# Reading side-chain swaps in a minibinder against ephrin-A1

The starting binder covers a largely hydrophobic helix near the N-terminus of its target, isoform A' of tetrapod ephrin-A1, along with a small nonpolar patch farther down the chain. The binder has 83 residues and lies across this surface with two helices.

Target: MMELYRAAVQLIVGVGLGVGLWLREAQGERHIVFWNSSNYRFMQEDYTVQVQLNDYLDIVCPYYEEGSVAGHTVERYTLFLVDYEEYETCKPKSKDQVRWECNKPFAPHGPEKFCEKFQKFTPFTLGTEFREGRTYYYISKPIHYHGETCMRLRVHVSGRTSE

Starting binder: LLLLIIAIKIIKKAYKIIVKKKKKDHKFLKKTFKKYLKKNPDLSKEKTKKMEKNMQKDFNEELKKLKKKQKLMIKYAIKVYNQ

Structure prediction before any mutation:
Amino acid sequence: MMELYRAAVQLIVGVGLGVGLWLREAQGERHIVFWNSSNYRFMQEDYTVQVQLNDYLDIVCPYYEEGSVAGHTVERYTLFLVDYEEYETCKPKSKDQVRWECNKPFAPHGPEKFCEKFQKFTPFTLGTEFREGRTYYYISKPIHYHGETCMRLRVHVSGRTSE
Amino acid sequence: LLLLIIAIKIIKKAYKIIVKKKKKDHKFLKKTFKKYLKKNPDLSKEKTKKMEKNMQKDFNEELKKLKKKQKLMIKYAIKVYNQ
């Protein structure tokens, strides 16, 4: 009698937890980074986003209402996927590393968004495979001079299940 | 016995939900790939065909992994029930 109740509880709890974790893992989470100088996280040396394999990262470009800011203060960026050395120096080695360009700050349908999916193989990551246990680095360069502060980001990719 | 049947149905329902989502993601990936090809007309047909084949292979492997996990969860439920 006691062992039958214990087995029933173990079944309900085990299956319920297992299914719940499985459904959460399969949905892939979206992470958002606002890529602009007002984001104080870029002033921290270790701005890191933790993602799991098959999660999404949305990088949101600077966006303004037309006429709300002086034109020469408008932020525009070229974004690069880089190695650790380039991340440390904030200097991309090649223009071939350009990942995205934030150059439409007044777009009529809202801010430009760069969406990265951290999966092992995709056309969007041609030549780059995202693997669990690895850190990937992004830096930006202003398209027009509006600052010299290095804006850089670490993205650490972990496995879907941490056990 | 009734409790085991319910547990298995829950596992199978979760499997169906996840497969449906993976199919939606694959459809979206294929649509996005078509946009990428329009922006990169210099890519050869051979490279394009290989990229499409690899996308399909990766999708099939994901489905296999999902099926394996379903089987393991069902085995767990049966093992607990038989204790």

All structures and outcomes here are computed, and none is measured. Each mutant is compared with the template, the best design so far. Residues belong to the binder unless marked as the target's.

## Threonine in place of Ile10, valine in place of Ile11, histidine in place of Tyr15, proline in place of Asp25

Would the binder bind better or worse after these swaps?

Prediction: Worse, apparently, with no reliable pose. In the template, Ile10, Ile11 and Tyr15 rest on target Val19, Val15 and Trp22, respectively. Smaller or more polar replacements may thin that packing, and proline may bend the first helix.

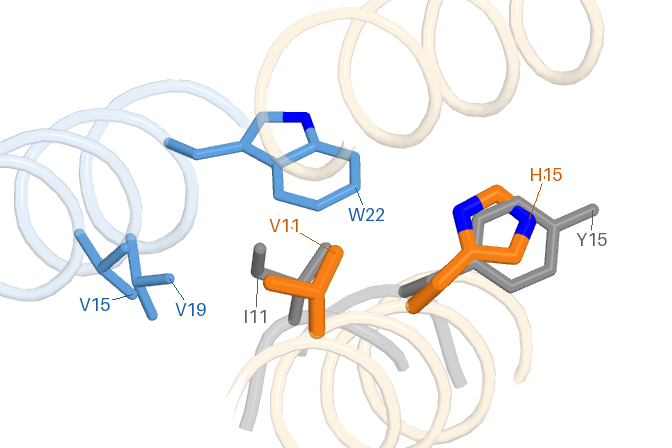
Valine in place of Ile11 and histidine in place of Tyr15, overlaid on the template pose near target Val15, Val19 and Trp22, with old side chains gray, new ones orange and target residues blue. Only one of the repeated predictions is pictured each time, with dashes for its possible hydrogen bonds; the text goes by what most predictions agree on, which may be fewer bonds.

## Asparagine in place of Asp25

Which direction does binding move with this swap?

Prediction: Sharply upward, making this mutant the template. Asp25 only grazes target Lys117, whereas asparagine lies against target Glu29 and hydrogen-bonds to the backbone of target Arg30. A neutral amide probably suits this spot because it can donate a hydrogen bond and is not repelled by glutamate.

The binder also shifts. Leu29 gains target Arg30 and His31, while contacts from Thr32, Phe33 and Met51 to the target's Pro123–Phe124 patch disappear.

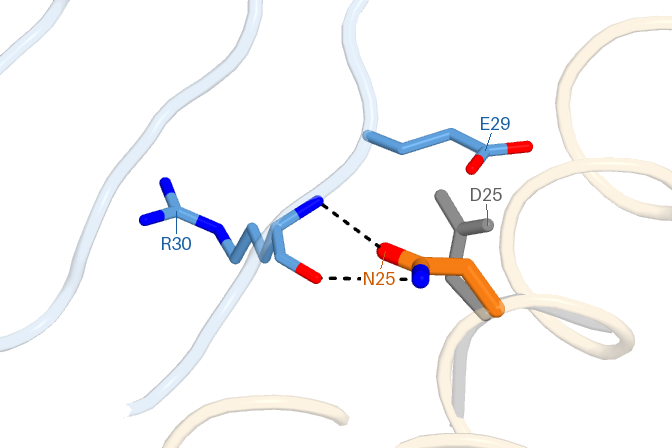
Asparagine in place of Asp25 near target Glu29 and Arg30, with the old binder overlaid on the new pose.

## Glutamine in place of Ala14, phenylalanine in place of Leu29, aspartate in place of Glu46, proline in place of Leu66

Would this mutant be a stronger or a weaker candidate for binding the target?

Prediction: Much weaker, it seems, and no dependable pose emerges. Ala14 sits against target Trp22 and Leu23, and Leu29 against target Arg30, His31 and Ile32, so larger residues may crowd both sites. Proline also removes Leu66's contact with target Trp22 and could disrupt the second helix.

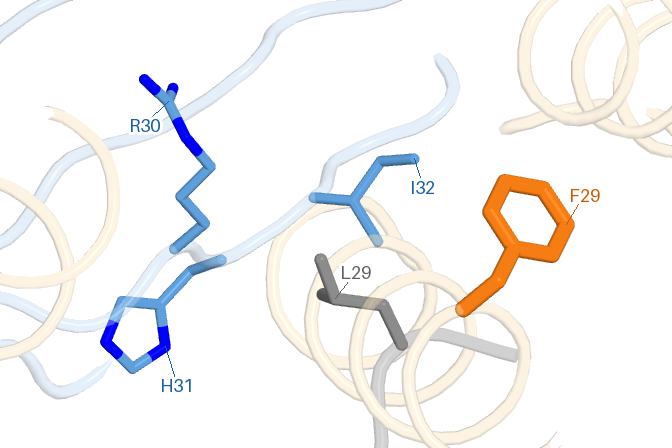
Phenylalanine in place of Leu29, overlaid on the template pose near target Arg30, His31 and Ile32.

## Tryptophan in place of Leu4, tryptophan in place of Lys22, lysine in place of Ser44, tyrosine in place of Asp58

Do these swaps weaken or strengthen the binder's grip?

Prediction: They weaken it greatly, leaving the pose uncertain. In the template, Asp58 forms a salt bridge with target Lys113, and Lys22 hydrogen-bonds to the backbone of target Gly28. Aromatic replacements give up both charges, which may contribute.

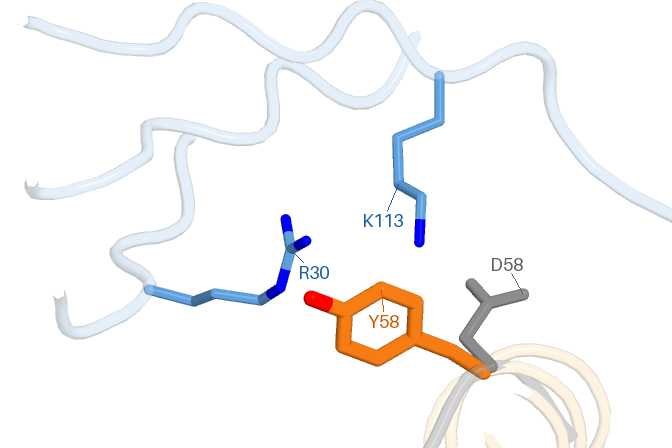
Tyrosine in place of Asp58, overlaid on the template pose near target Arg30 and Lys113.

## Methionine in place of Lys69

Briefly: this swap and binding?

Prediction: No real effect, so the template stays. Methionine keeps lysine's packing on target Trp22 but loses the salt bridge to target Glu25. That bridge may be dispensable, or offset by a new one between Lys47 and target Glu65.

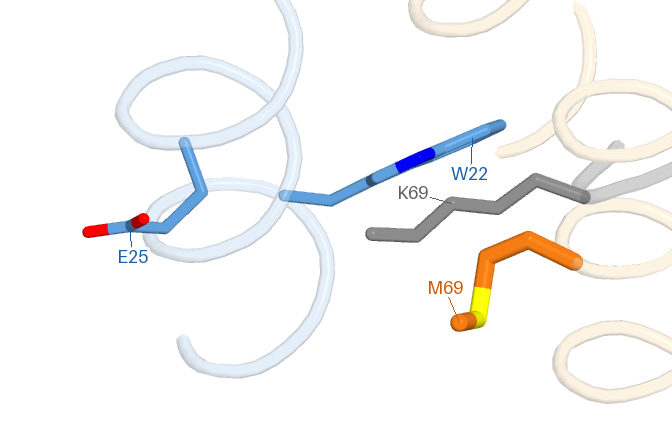
Methionine in place of Lys69 near target Trp22 and Glu25.

## Aspartate in place of Asn25, histidine in place of Phe59, alanine in place of Leu66, leucine in place of Met73

Would the binder bind better or worse after these swaps?

Prediction: Worse, apparently. The pose shifts, and position 25 trades its hydrogen bond to target Arg30 for one to target Tyr56. Alanine scarcely reaches target Trp22, and leucine loses Met73's contact with target Val19. Undoing the helpful asparagine is a plausible cause, though thinner packing could contribute.

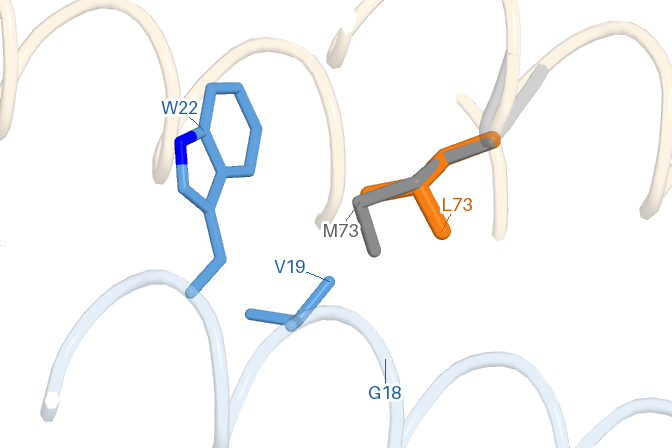
Leucine in place of Met73 near target Gly18, Val19 and Trp22, with the old binder overlaid on the new pose.

## Leucine in place of Ala7, leucine in place of Ile11, aspartate in place of Glu46, glutamine in place of Glu62

Which direction does binding move with these swaps?

Prediction: Steeply downward, without a trustworthy pose. Ala7 fits against target Leu11 and Val15, and Ile11 also touches that valine. The leucines remain hydrophobic, but their size or shape may keep the helices apart. The glutamates have little contact to lose.

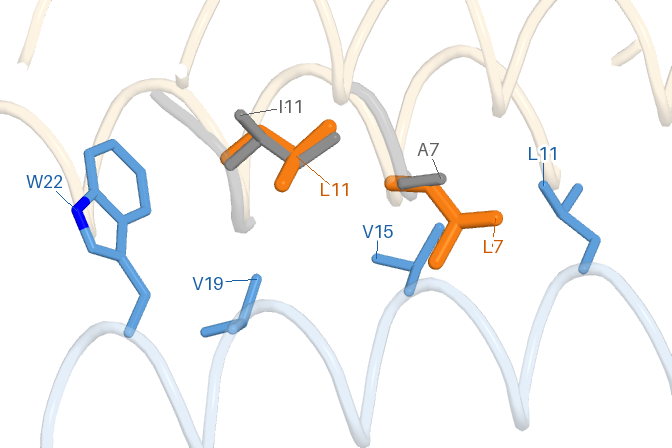
Leucine in place of both Ala7 and Ile11, overlaid on the template pose near target Leu11 and Val15.

## Arginine in place of Lys47

Would this mutant be a stronger or a weaker candidate?

Prediction: Neither; it seems equivalent and is not kept. Lysine lies against target Tyr63. Arginine adds hydrogen bonds to that tyrosine and the backbone of target Ala107, plus a salt bridge to target Glu65. These bring no clear gain, perhaps because they replace equally good bonds to water.

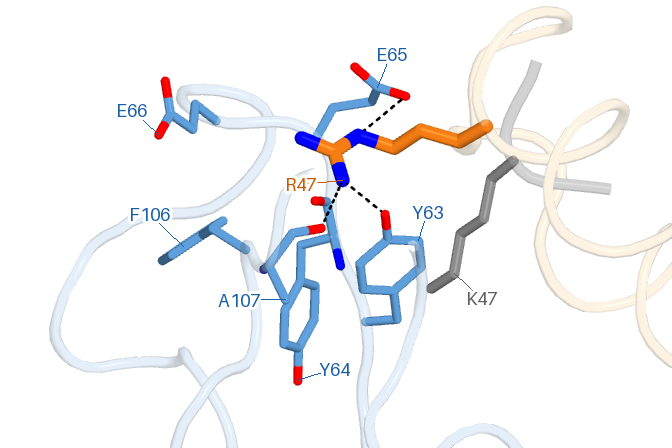
Arginine in place of Lys47 near target Tyr63, Glu65 and Ala107.

## Phenylalanine in place of Leu29

Does this swap weaken or strengthen the grip?

Prediction: It weakens it severely, and no convincing pose remains. Leucine nestles against target Arg30, His31 and Ile32, where a rigid ring probably cannot fit. This swap alone could account for the poor result of the earlier mutant containing it.

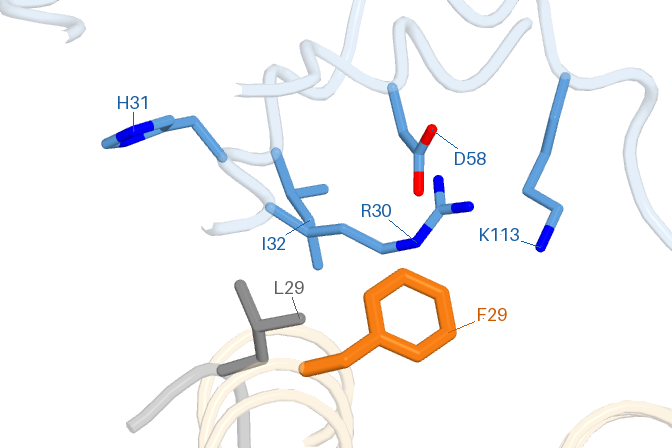
Phenylalanine in place of Leu29 near target Arg30, His31 and Ile32.

## Alanine in place of Leu4

Briefly: this swap and binding?

Prediction: Impairs it. Both residues only brush target Leu11, and the mutant even gains contacts elsewhere, so the contacts leave the decline unexplained.

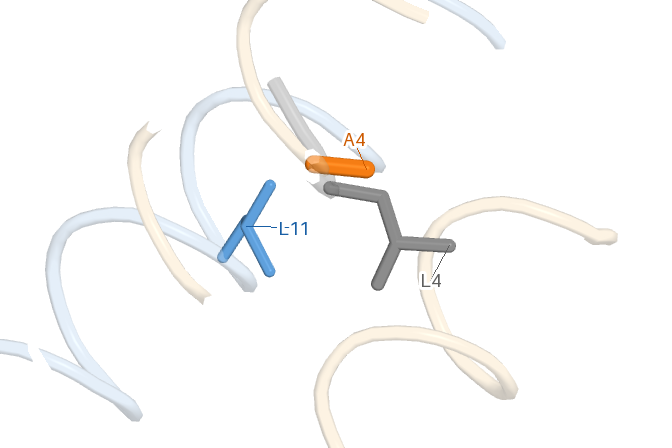
Alanine in place of Leu4 near target Leu11.

## Glutamate in place of Ile18, phenylalanine in place of Lys22, histidine in place of Tyr36, valine in place of Leu66

Would the binder bind better or worse after these swaps?

Prediction: Far worse, apparently, with no reliable pose. Ile18 covers target Trp22, Leu23 and Ala26, a nonpolar site where burying a charge should be costly. The other three positions also touch the target, so the blame may be shared.

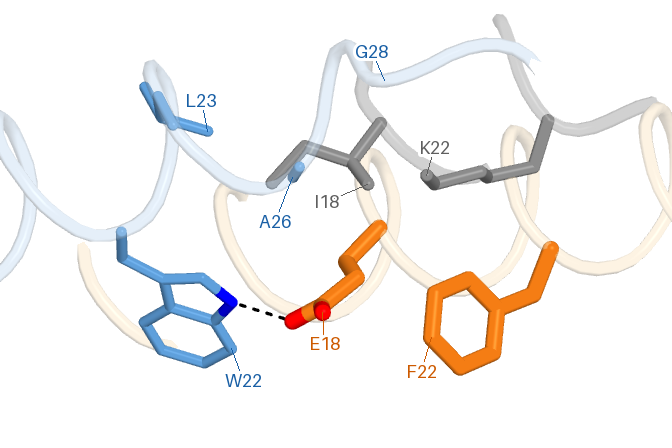
Glutamate in place of Ile18 and phenylalanine in place of Lys22 near target Trp22, Leu23, Ala26 and Gly28.

## Methionine in place of Ala14, leucine in place of Ile18, isoleucine in place of Glu62, lysine in place of Ala77

Which direction does binding move with these swaps?

Prediction: Downward. Leucine keeps Ile18's partners and lysine reaches target Gly14 and Val15, but methionine loses Ala14's contact with target Trp22. Ala7, Ile10 and Ile11 each lose a contact too, suggesting that added bulk pries the first helix away.

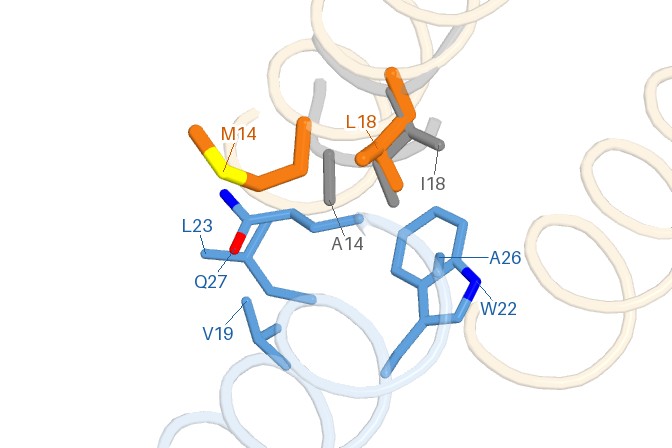
Methionine in place of Ala14 and leucine in place of Ile18 near target Trp22 and Leu23.

## Valine in place of Ile10, proline in place of Phe28, leucine in place of Phe33, threonine in place of Lys79

Would this mutant be a stronger or a weaker candidate?

Prediction: Stronger, it seems, and it becomes the template. Valine still touches target Val19, leucine still touches target Phe34, and positions 28 and 79 remain without steady contacts. Tyr76 gains a hydrogen bond to the backbone of target Gln10 and packing on target Val15. This may help, but no single swap can be credited.

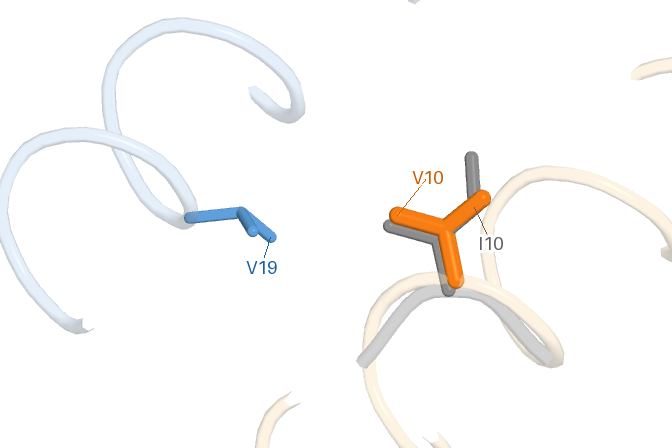
Valine in place of Ile10 near target Val19.

## Phenylalanine in place of Leu3, leucine in place of Lys22, serine in place of Thr32, valine in place of Lys39

Do these swaps weaken or strengthen the grip?

Prediction: They strengthen it, and all four enter the template. The pose shifts. Where Thr32 touches target Ile32, serine instead hydrogen-bonds with target Trp100 and Cys115, its small size perhaps allowing a close approach to these strands. Leu22 meets target Gln27 and Val39 meets target Val98 and Glu101, replacing lysines that hardly touch anything. Phe3 keeps only target Ala8 of Leu3's three partners. The gain belongs to the set.

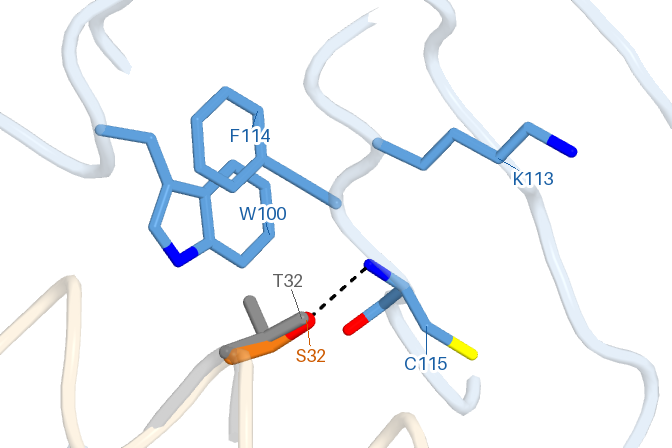
Serine in place of Thr32 near target Trp100 and Cys115, with the old binder overlaid on the new pose.

## Valine in place of Ala14, isoleucine in place of Pro28, phenylalanine in place of Met51, tyrosine in place of Gln70

Briefly: these swaps and binding?

Prediction: They impair it. Phenylalanine keeps Met51's partners, target Pro123, Phe124 and Leu126, and the other three add packing. However, Val10 loses target Val19 and Ile17 loses target Leu23, possibly because a larger residue at 14 wedges the helices apart.

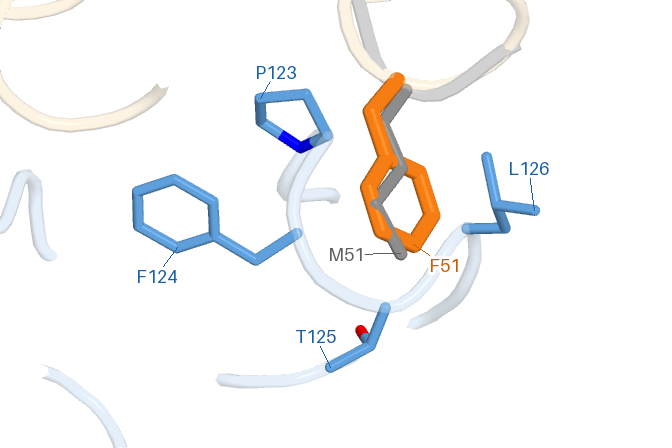
Phenylalanine in place of Met51 near target Pro123, Phe124 and Leu126.

## What this target wants from a binder

The best design carries Phe3, Val10, Leu22, Asn25, Pro28, Ser32, Leu33, Val39 and Thr79. It has a confidently modelled interface and is predicted to bind far better than the start.

Final binder: LLFLIIAIKVIKKAYKIIVKKLKKNHKPLKKSLKKYLKVNPDLSKEKTKKMEKNMQKDFNEELKKLKKKQKLMIKYAITVYNQ

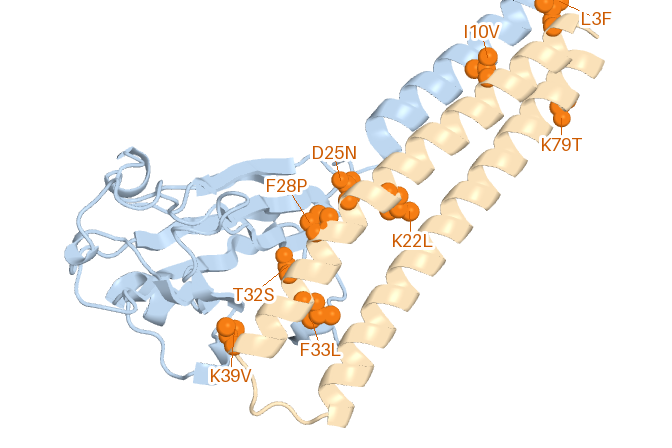
The final complex, with the target pale blue, the binder pale orange and side chains that differ from the start as orange spheres.

The predictions favor a close, hydrophobic fit along the target's helix from Ala8 to Ala26. Binder positions 10, 11, 15, 17, 18, 66, 73, 76 and 80 supply nonpolar or aromatic surface, with small alanines at 7 and 14. Farther along, they favor neutral asparagine at 25, the only gain traced to one swap, and leucine at 29. The best design also sets a small serine at 32 against the target's strands, with Leu33, Tyr36 and Met51 covering target Phe124.

The predictions argue against aspartate at 25, phenylalanine at 29 and alanine at 4. Bulk at 7 or 14, charge at 18 and shorter side chains at 66 also look unfavorable, though these appear only alongside other swaps. Extra polar contacts at 47 bring no predicted benefit.